# Tuning a minibinder against a UmuC domain-containing protein

The starting design is an 89-residue minibinder that lays its fourth strand alongside a strand of its target, a UmuC domain-containing protein, and rests its second helix against a target helix. All structures here are computed, and each change in binding reflects how a structure prediction model rates the interface, with nothing measured.

Target sequence: MGLVDFSCFPRRSVLCVDAKSFFASVEAVRRGLDPLEAYIAVVSDARRAGAVVLASSPRVKSEYNIKTGNRLFEIPKRSPIMVVEPNKGQ

Starting design: HLYSAEEVLRRVRELLDSGRLYGELSFLVEDSNGRPYPLRVTRRGKRLVIRARIPRRQLADAVYVALDIIMIAEARGFRVRVEMEVFHN

Computed backbone of the complex, before any changes:
Amino acid sequence: MGLVDFSCFPRRSVLCVDAKSFFASVEAVRRGLDPLEAYIAVVSDARRAGAVVLASSPRVKSEYNIKTGNRLFEIPKRSPIMVVEPNKGQ
Amino acid sequence: HLYSAEEVLRRVRELLDSGRLYGELSFLVEDSNGRPYPLRVTRRGKRLVIRARIPRRQLADAVYVALDIIMIAEARGFRVRVEMEVFHN
């Protein structure tokens, strides 16, 4: 069988995102991180301060208000936010 | 009845390539450890919603299947949303 009975689980989290924002969740999972707790921002070009943020994890959005459309230079350098580019190999 | 990720993708392609404006697929999907989790895919016009209710330990597997579905759907001009309820021990 194997279906899980959730009545015994004390907490739940909800991930409701469009496909673009979902790419931040993918990058977190690829790195062995919890996509709900990770601090990840996906940018178009990490070498350019004016690069566009393509996606951000829930924590980055809620705590730093960095989301799709923001620019790399708006991300505080003294933050736990991991800045990544879209995965070129996959 | 458990579906592999490959079988899920095949069924989703059929849904998206059909002439129907509305459809829903419900799966029990086998994760990388052989355990099932439910996955639902709903089409309304050119919009697709991927839904799952899963324990935290199955989240990575569900994310990868959802990604593959997104790639298939966006290539066909669909707009996709992902809605996952993740349960913590």
């Amino acid at each position: 069988m194997g279906l899980v009975d959730f009545s015994c689980f004390p907490r739940r989290s909800v991930l409701c995102v469009d496909a673009k924002s979902f790419f931040a969740s993918v990058e977190a999972v690829r790195r062995g991180l919890d996509p709900l707790e990770a601090y990840i921002a996906v940018v178009s070009d990490a070498r350019r301060a004016g690069a566009v943020v393509l996606a951000s994890s829930p924590r980055v959005k809620s705590e730093y208000n960095i989301k799709t459309g923001n620019r790399l230079f708006e991300i505080p350098k003294r933050s736990p936010i991991m800045v990544v580019e879209p995965n070129k190999g996959q | 009845h458990l579906y592999s990720a490959e079988e899920v993708l095949r069924r989703v392609r059929e849904l998206l390539d059909s002439g129907r404006l509305y459809g829903e697929l419900s799966f029990l999907v086998e994760d990388s450890n052989g355990r099932p989790y439910p996955l639902r895919v709903t089409r309304r016009g050119k919009r697709l919603v991927i839904r799952a209710r899963i324990p935290r330990r199955q989240l990575a597997d569900a994310v990868y299947v959802a990604l593959d579905i997104i790639m298939i759907a966006e290539a066909r001009g669909f707009r996709v949303r992902v809605e996952m309820e993740v349960f913590h021990n």

Backbone hydrogen bonds join binder Val80, Val82, Met84, Val86 and His88 to target Ala19, Val17, Leu15, Ser13 and Arg11, respectively. The binder's second helix covers a hydrophobic face formed by target Phe22, Phe23, Val26 and Val29, while binder Pro55 and Phe87 meet the target's N-terminal loop.

## The helix and the paired strand

Problem: Trial 1 makes Leu59Trp in the binder's second helix. What does a larger, aromatic side chain do here?

Solution: The variant is less likely to bind, by the model. Leu59 rests on target Pro35, but with tryptophan the binder cannot be placed reliably, so no new contacts explain the loss. The start remains the running best.

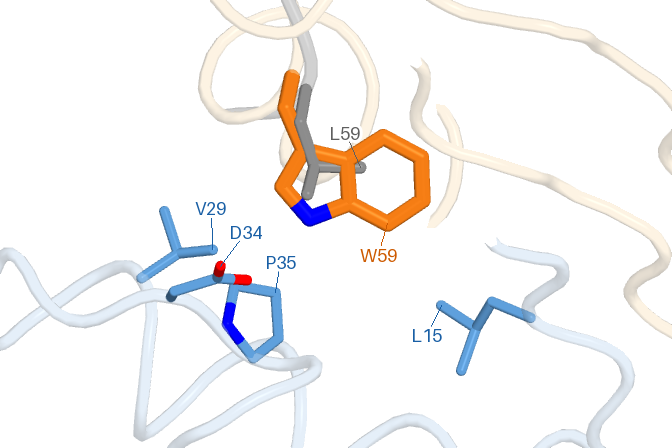
Leu59Trp, overlaid on the earlier design's pose, near target Leu15, Val29, Asp34 and Pro35, with the old side chain gray, the new one orange and target residues blue. The close-ups each come from a single predicted structure, whose polar contacts are dashed; some don't hold up in repeat predictions, and the text doesn't count them.

Problem: Trial 2 puts Val82Ser in the fourth strand. How does a small, polar residue fare?

Solution: The model finds binding far less likely. Val82 bonds to target Val17 through its backbone and leans on target Phe22, whereas the serine variant has no dependable placement. Serine has the same backbone groups, so the cost probably lies in lost hydrophobic packing or its weaker preference for strands. Valine stays.

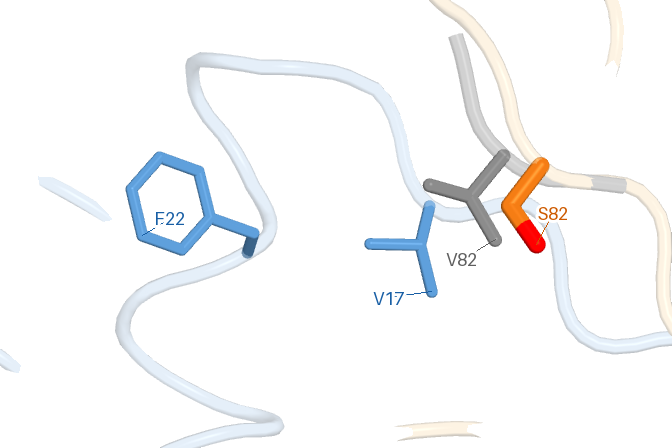
Val82Ser beside target Val17 and Phe22.

Problem: Trial 3 lengthens the binder's last side chain with Asn89Gln. What follows?

Solution: By the model, binding is about as likely as before. Either amide touches target Phe9, although binder Pro55 loses its contact with that ring. The chain's end seems to tolerate an extra methylene, and the running best is unchanged.

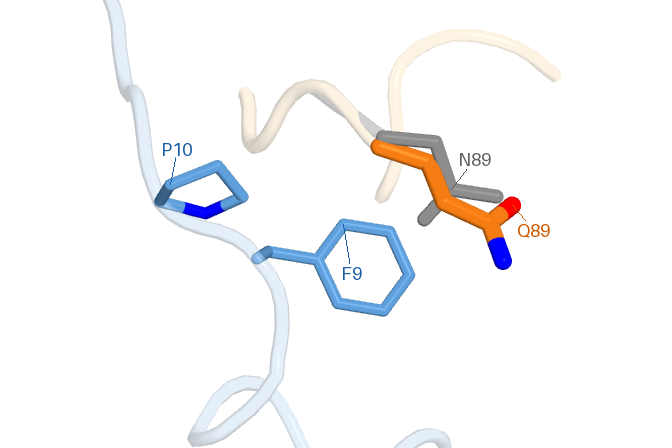
Asn89Gln beside target Phe9 and Pro10.

Problem: Trial 4 brings a polar ring into the second helix with Leu67His. Which way does the prediction move?

Solution: This design is more likely to bind, by the model, and becomes the running best. Histidine lies against target Phe23 and Val26, as leucine does. Its flat ring may suit the neighbouring phenylalanine, but the unchanged partners leave the gain unexplained.

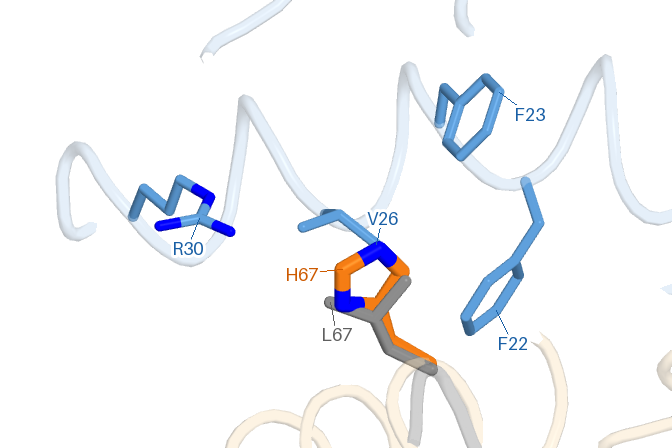
Leu67His among target Phe22, Phe23, Val26 and Arg30.

## The third and fourth strands

Problem: Trial 5 adds Ile54Trp, in the third strand, to the His67 design. How is the added bulk received?

Solution: Predicted binding becomes far less likely. Ile54 only grazes target Phe6, and the tryptophan variant yields no trustworthy arrangement of the complex. A large, rigid side chain may disturb the binder's own packing. The mutation is dropped.

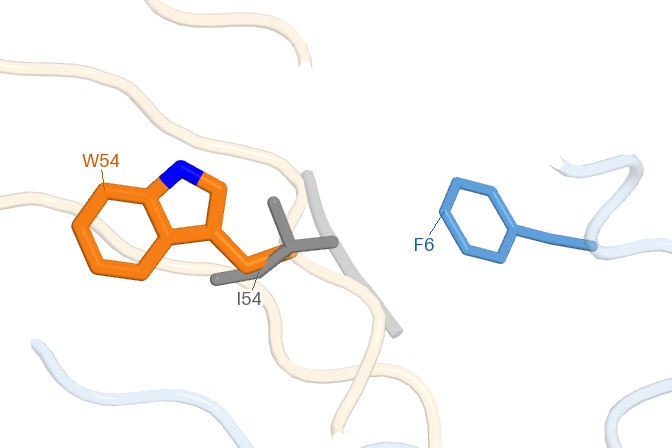
Ile54Trp, overlaid on the earlier design's pose, near target Phe6.

Problem: Trial 6 introduces Val86Glu in the fourth strand. What does a negative charge do?

Solution: The model rates this variant less likely to bind. Glutamate keeps valine's backbone bond to target Ser13 and its contact with target Leu36, but sits near the target's acidic Asp34. Binder Arg53 also nears target Arg12, and contacts with target Gly2 and Leu3 disappear. Repulsion between like charges is a plausible cause, and valine is retained.

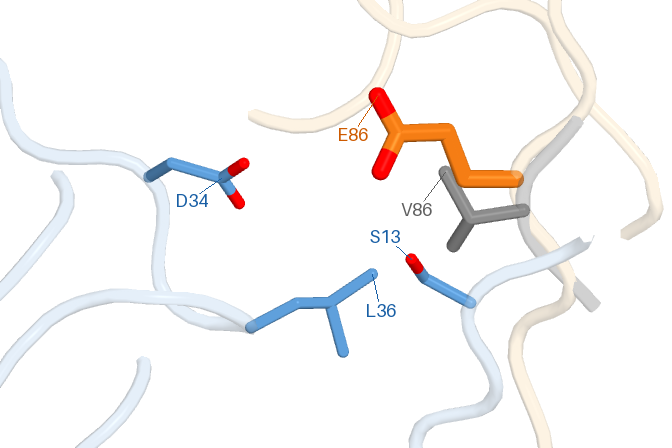
Val86Glu with target Ser13, Asp34 and Leu36.

Problem: Trial 7 makes Ile54Met in the third strand. How does an unbranched side chain compare?

Solution: It makes binding far more likely, by the model, and Met54 joins His67 in the running best. Methionine, like isoleucine, only brushes target Phe6. Elsewhere, binder Pro38 gains target Val4 and Phe6, binder Leu28 shifts from target Leu3 to Gly2, and binder Pro36 leaves both. The benefit may be indirect, with a flexible side chain letting the sheet meet the target's N-terminal loop differently.

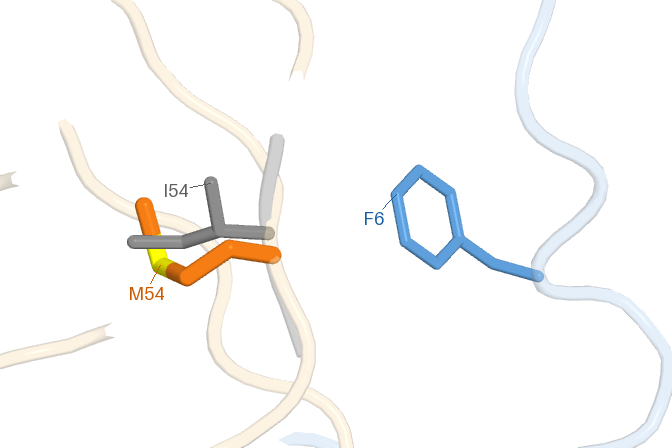
Ile54Met next to target Phe6.

## The target's helix and N-terminal region

Problem: Trial 8 places Val63Gln in the second helix. What comes of a longer, polar side chain?

Solution: The modelled chance of binding falls sharply. Val63 nestles among target Phe22, Val26 and Val29, and the glutamine variant cannot be positioned with confidence. This oily patch probably offers an amide too few hydrogen-bond partners. The running best keeps valine.

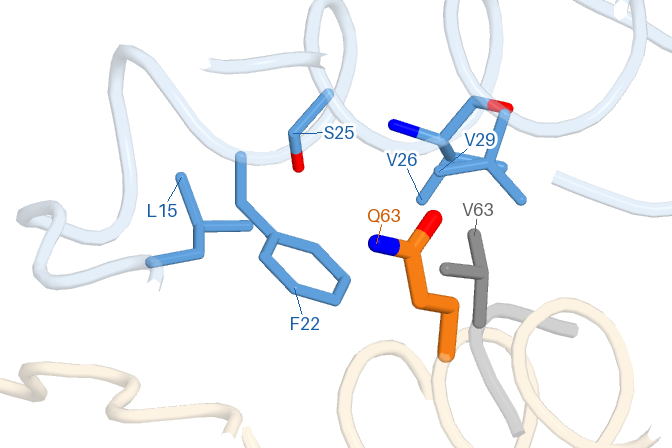
Val63Gln among target Leu15, Phe22, Ser25, Val26 and Val29.

Problem: Trial 9 tests Met54Phe in the third strand. How does a phenyl ring perform?

Solution: Binding is less likely than with methionine, according to the model. Both residues skim target Phe6, but with phenylalanine, binder Leu28 loses target Gly2 and binder Pro38 loses target Val4. Methionine's lead over isoleucine, phenylalanine and tryptophan suggests that flexibility matters here, and it stays.

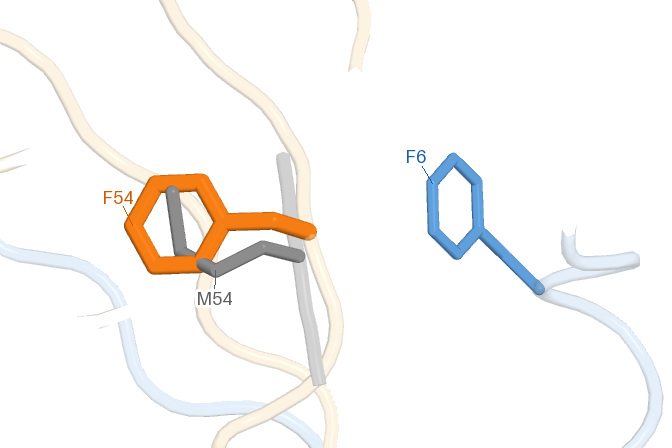
Met54Phe next to target Phe6.

Problem: Trial 10 makes His88Ile at the end of the fourth strand. What happens when a polar ring becomes aliphatic?

Solution: The model sees little change in the likelihood of binding. Isoleucine preserves the backbone bond and packing with target Arg11, but gives up contact with target Arg12 and a hydrogen bond to target Ser13. Binder Ala60 meanwhile reaches target Val29. Histidine's extra interactions appear dispensable or compensated, and the running best stands.

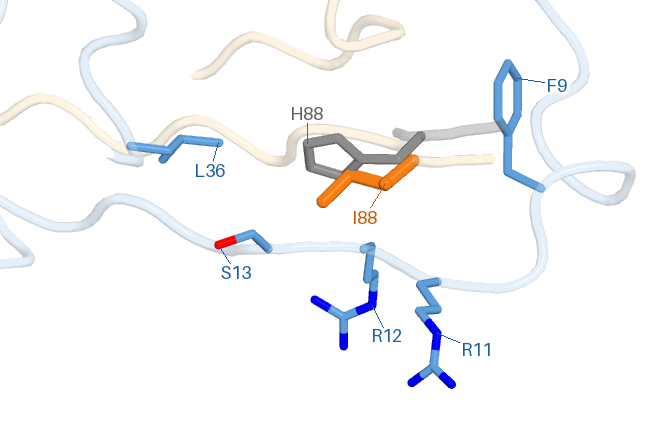
His88Ile with target Phe9, Arg11, Arg12, Ser13 and Leu36.

Problem: Trial 11 enlarges a second-helix residue with Ile70Trp. What is the effect?

Solution: The design is far less likely to bind, by the model. Isoleucine fits against target Ala19 and Phe22, while tryptophan keeps the alanine and trades target Phe22 for Phe23. Binder Tyr64 also loses target Arg30. Although contacts form elsewhere, the large ring probably spoils the seating of the helix. Isoleucine remains.

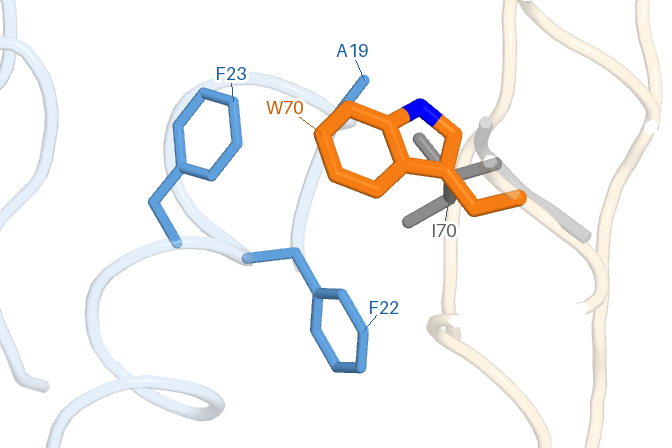
Ile70Trp against target Ala19, Phe22 and Phe23.

Problem: Trial 12 makes Pro55Val in the third strand. Does replacing proline's ring matter?

Solution: Predicted binding is about equally likely. Valine meets target Phe6 and Phe9 just as proline does, so either compact, nonpolar residue seems to serve. Contacts appear elsewhere with target Ser25, Val29 and Leu36, and binder His88 loses target Arg12, with no clear net effect. The mutation is not carried forward.

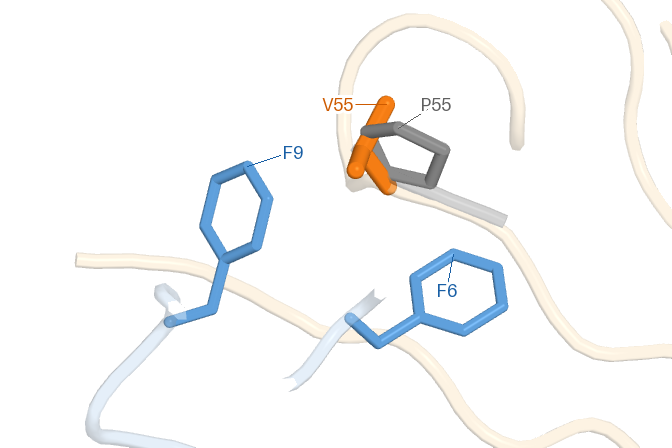
Pro55Val beside target Phe6 and Phe9.

## The strand edge and the target's helix and adjoining loop

Problem: Trial 13 shortens a fourth-strand side chain with Val86Ala. How does the design respond?

Solution: It becomes far less likely to bind, in the model's view. The backbone bond to target Ser13 survives, but alanine does not reach target Leu36, and contacts of binder Leu28 and Pro38 with the target's N-terminal loop vanish. Taken with the glutamate result, this suggests a need for a branched, hydrophobic strand residue. Valine is kept.

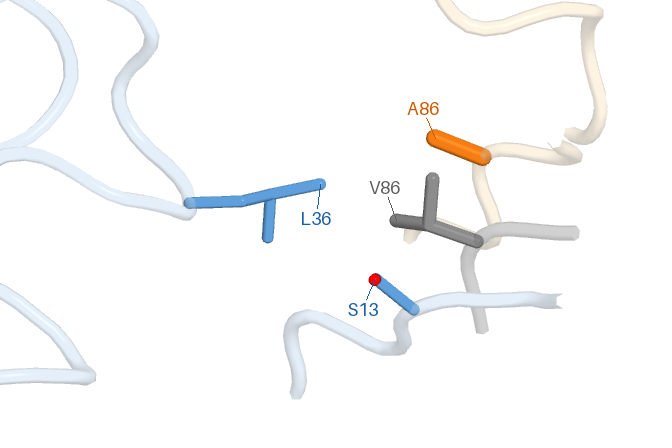
Val86Ala with target Ser13 and Leu36.

Problem: Trial 14 removes a positive charge from the fourth strand with Arg81Ile. What results?

Solution: The model judges binding less likely. Arginine lies just within reach of target Cys16, Val17 and Asp18, while isoleucine presses on that aspartate. Other contacts form, though binder Leu28 loses target Gly2. A positive charge near the acidic residue may be worth more than closer packing, and arginine stays.

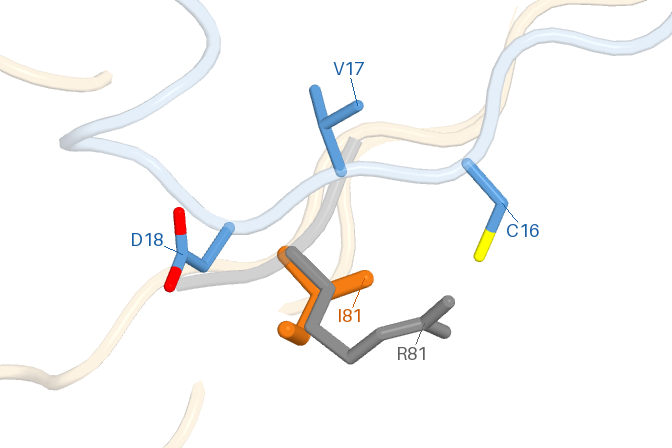
Arg81Ile near target Cys16, Val17 and Asp18.

Problem: Trial 15 makes Leu59Trp in the second helix of the running best, which carries Ile54Met/Leu67His. How does it fare?

Solution: By the model, the variant is more likely to bind, and it becomes the running best. Where leucine touches target Pro35, tryptophan spreads across target Leu15, Asp34, Pro35 and Leu36, probably burying more surface. Binder Ala60 gains target Val29, while binder Leu28 loses target Gly2. The same mutation hurts in trial 1, so its value depends on the background, though the roles of Met54 and His67 cannot be separated.

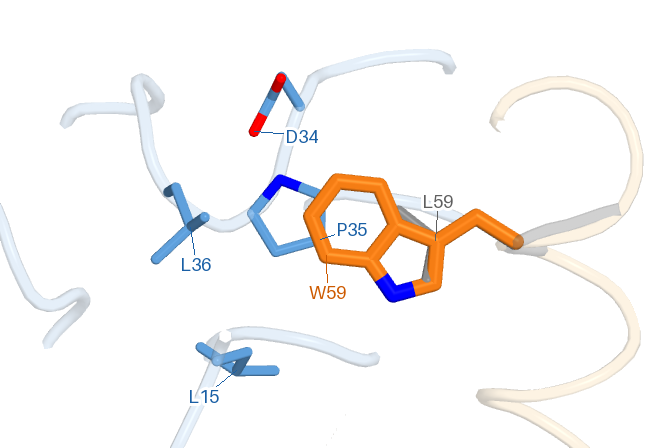
Leu59Trp among target Leu15, Asp34, Pro35 and Leu36.

Problem: Trial 16 makes Tyr64Leu in the second helix. What does swapping an aromatic side chain for an aliphatic one do?

Solution: Binding is far less likely, the model predicts. Tyrosine spans target Val29 and Arg30, but leucine reaches only the valine, and binder Trp59 loses target Leu15. The longer aromatic side chain may steady the helix by lying along the arginine. Tyrosine is retained.

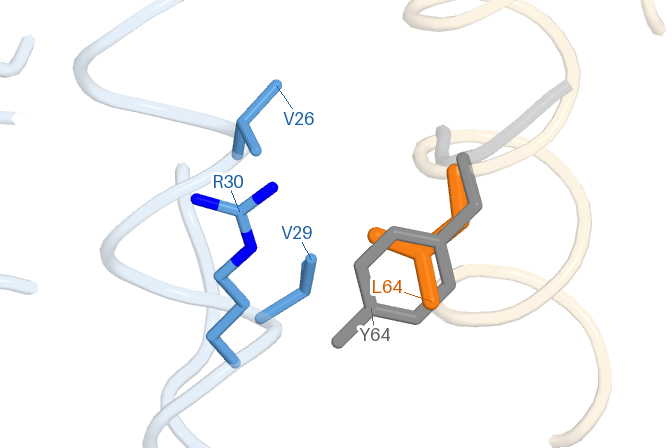
Tyr64Leu beside target Val26, Val29 and Arg30.

## The whole interface

The overall best is the trial 15 design, Ile54Met/Leu59Trp/Leu67His. Its interface is confidently predicted, and by the model it is far more likely to bind than the start.

Final design: HLYSAEEVLRRVRELLDSGRLYGELSFLVEDSNGRPYPLRVTRRGKRLVIRARMPRRQWADAVYVAHDIIMIAEARGFRVRVEMEVFHN

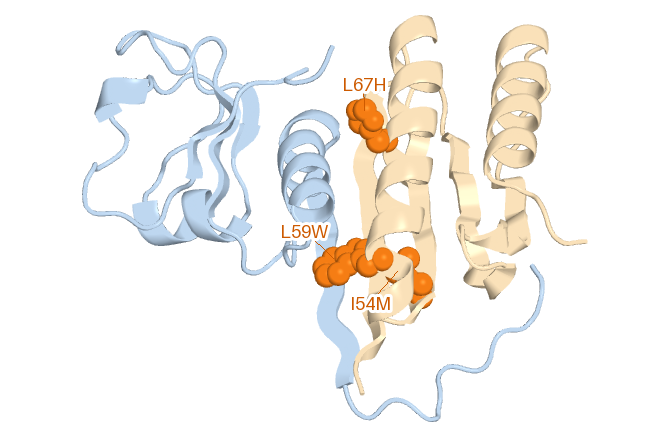
The final complex, with the target pale blue, the binder pale orange and the side chains of Ile54Met/Leu59Trp/Leu67His as orange spheres.

The predictions favor a binder strand that pairs with the target's backbone from Arg11 to Ala19 and carries suitable side chains as well. Valine is preferred at binder positions 82 and 86, and arginine at 81, near target Asp18.

On the binder's helix, they favor medium-sized hydrophobic residues, Val63 and Ile70, against target Phe22. Rings flank these, with His67 by target Phe23 and Tyr64 along target Arg30. Trp59 covers the target loop around Pro35, but helps only in the design that already has Met54 and His67. In the sheet, flexible methionine is the best residue tried at binder position 54, despite scant direct contact, while positions 55, 88 and 89 tolerate the substitutions tested.

The predictions argue against polar replacements at binder positions 63 and 82, aromatic bulk at 54 and 70, smaller side chains at 64 and 86, and a negative charge near target Asp34.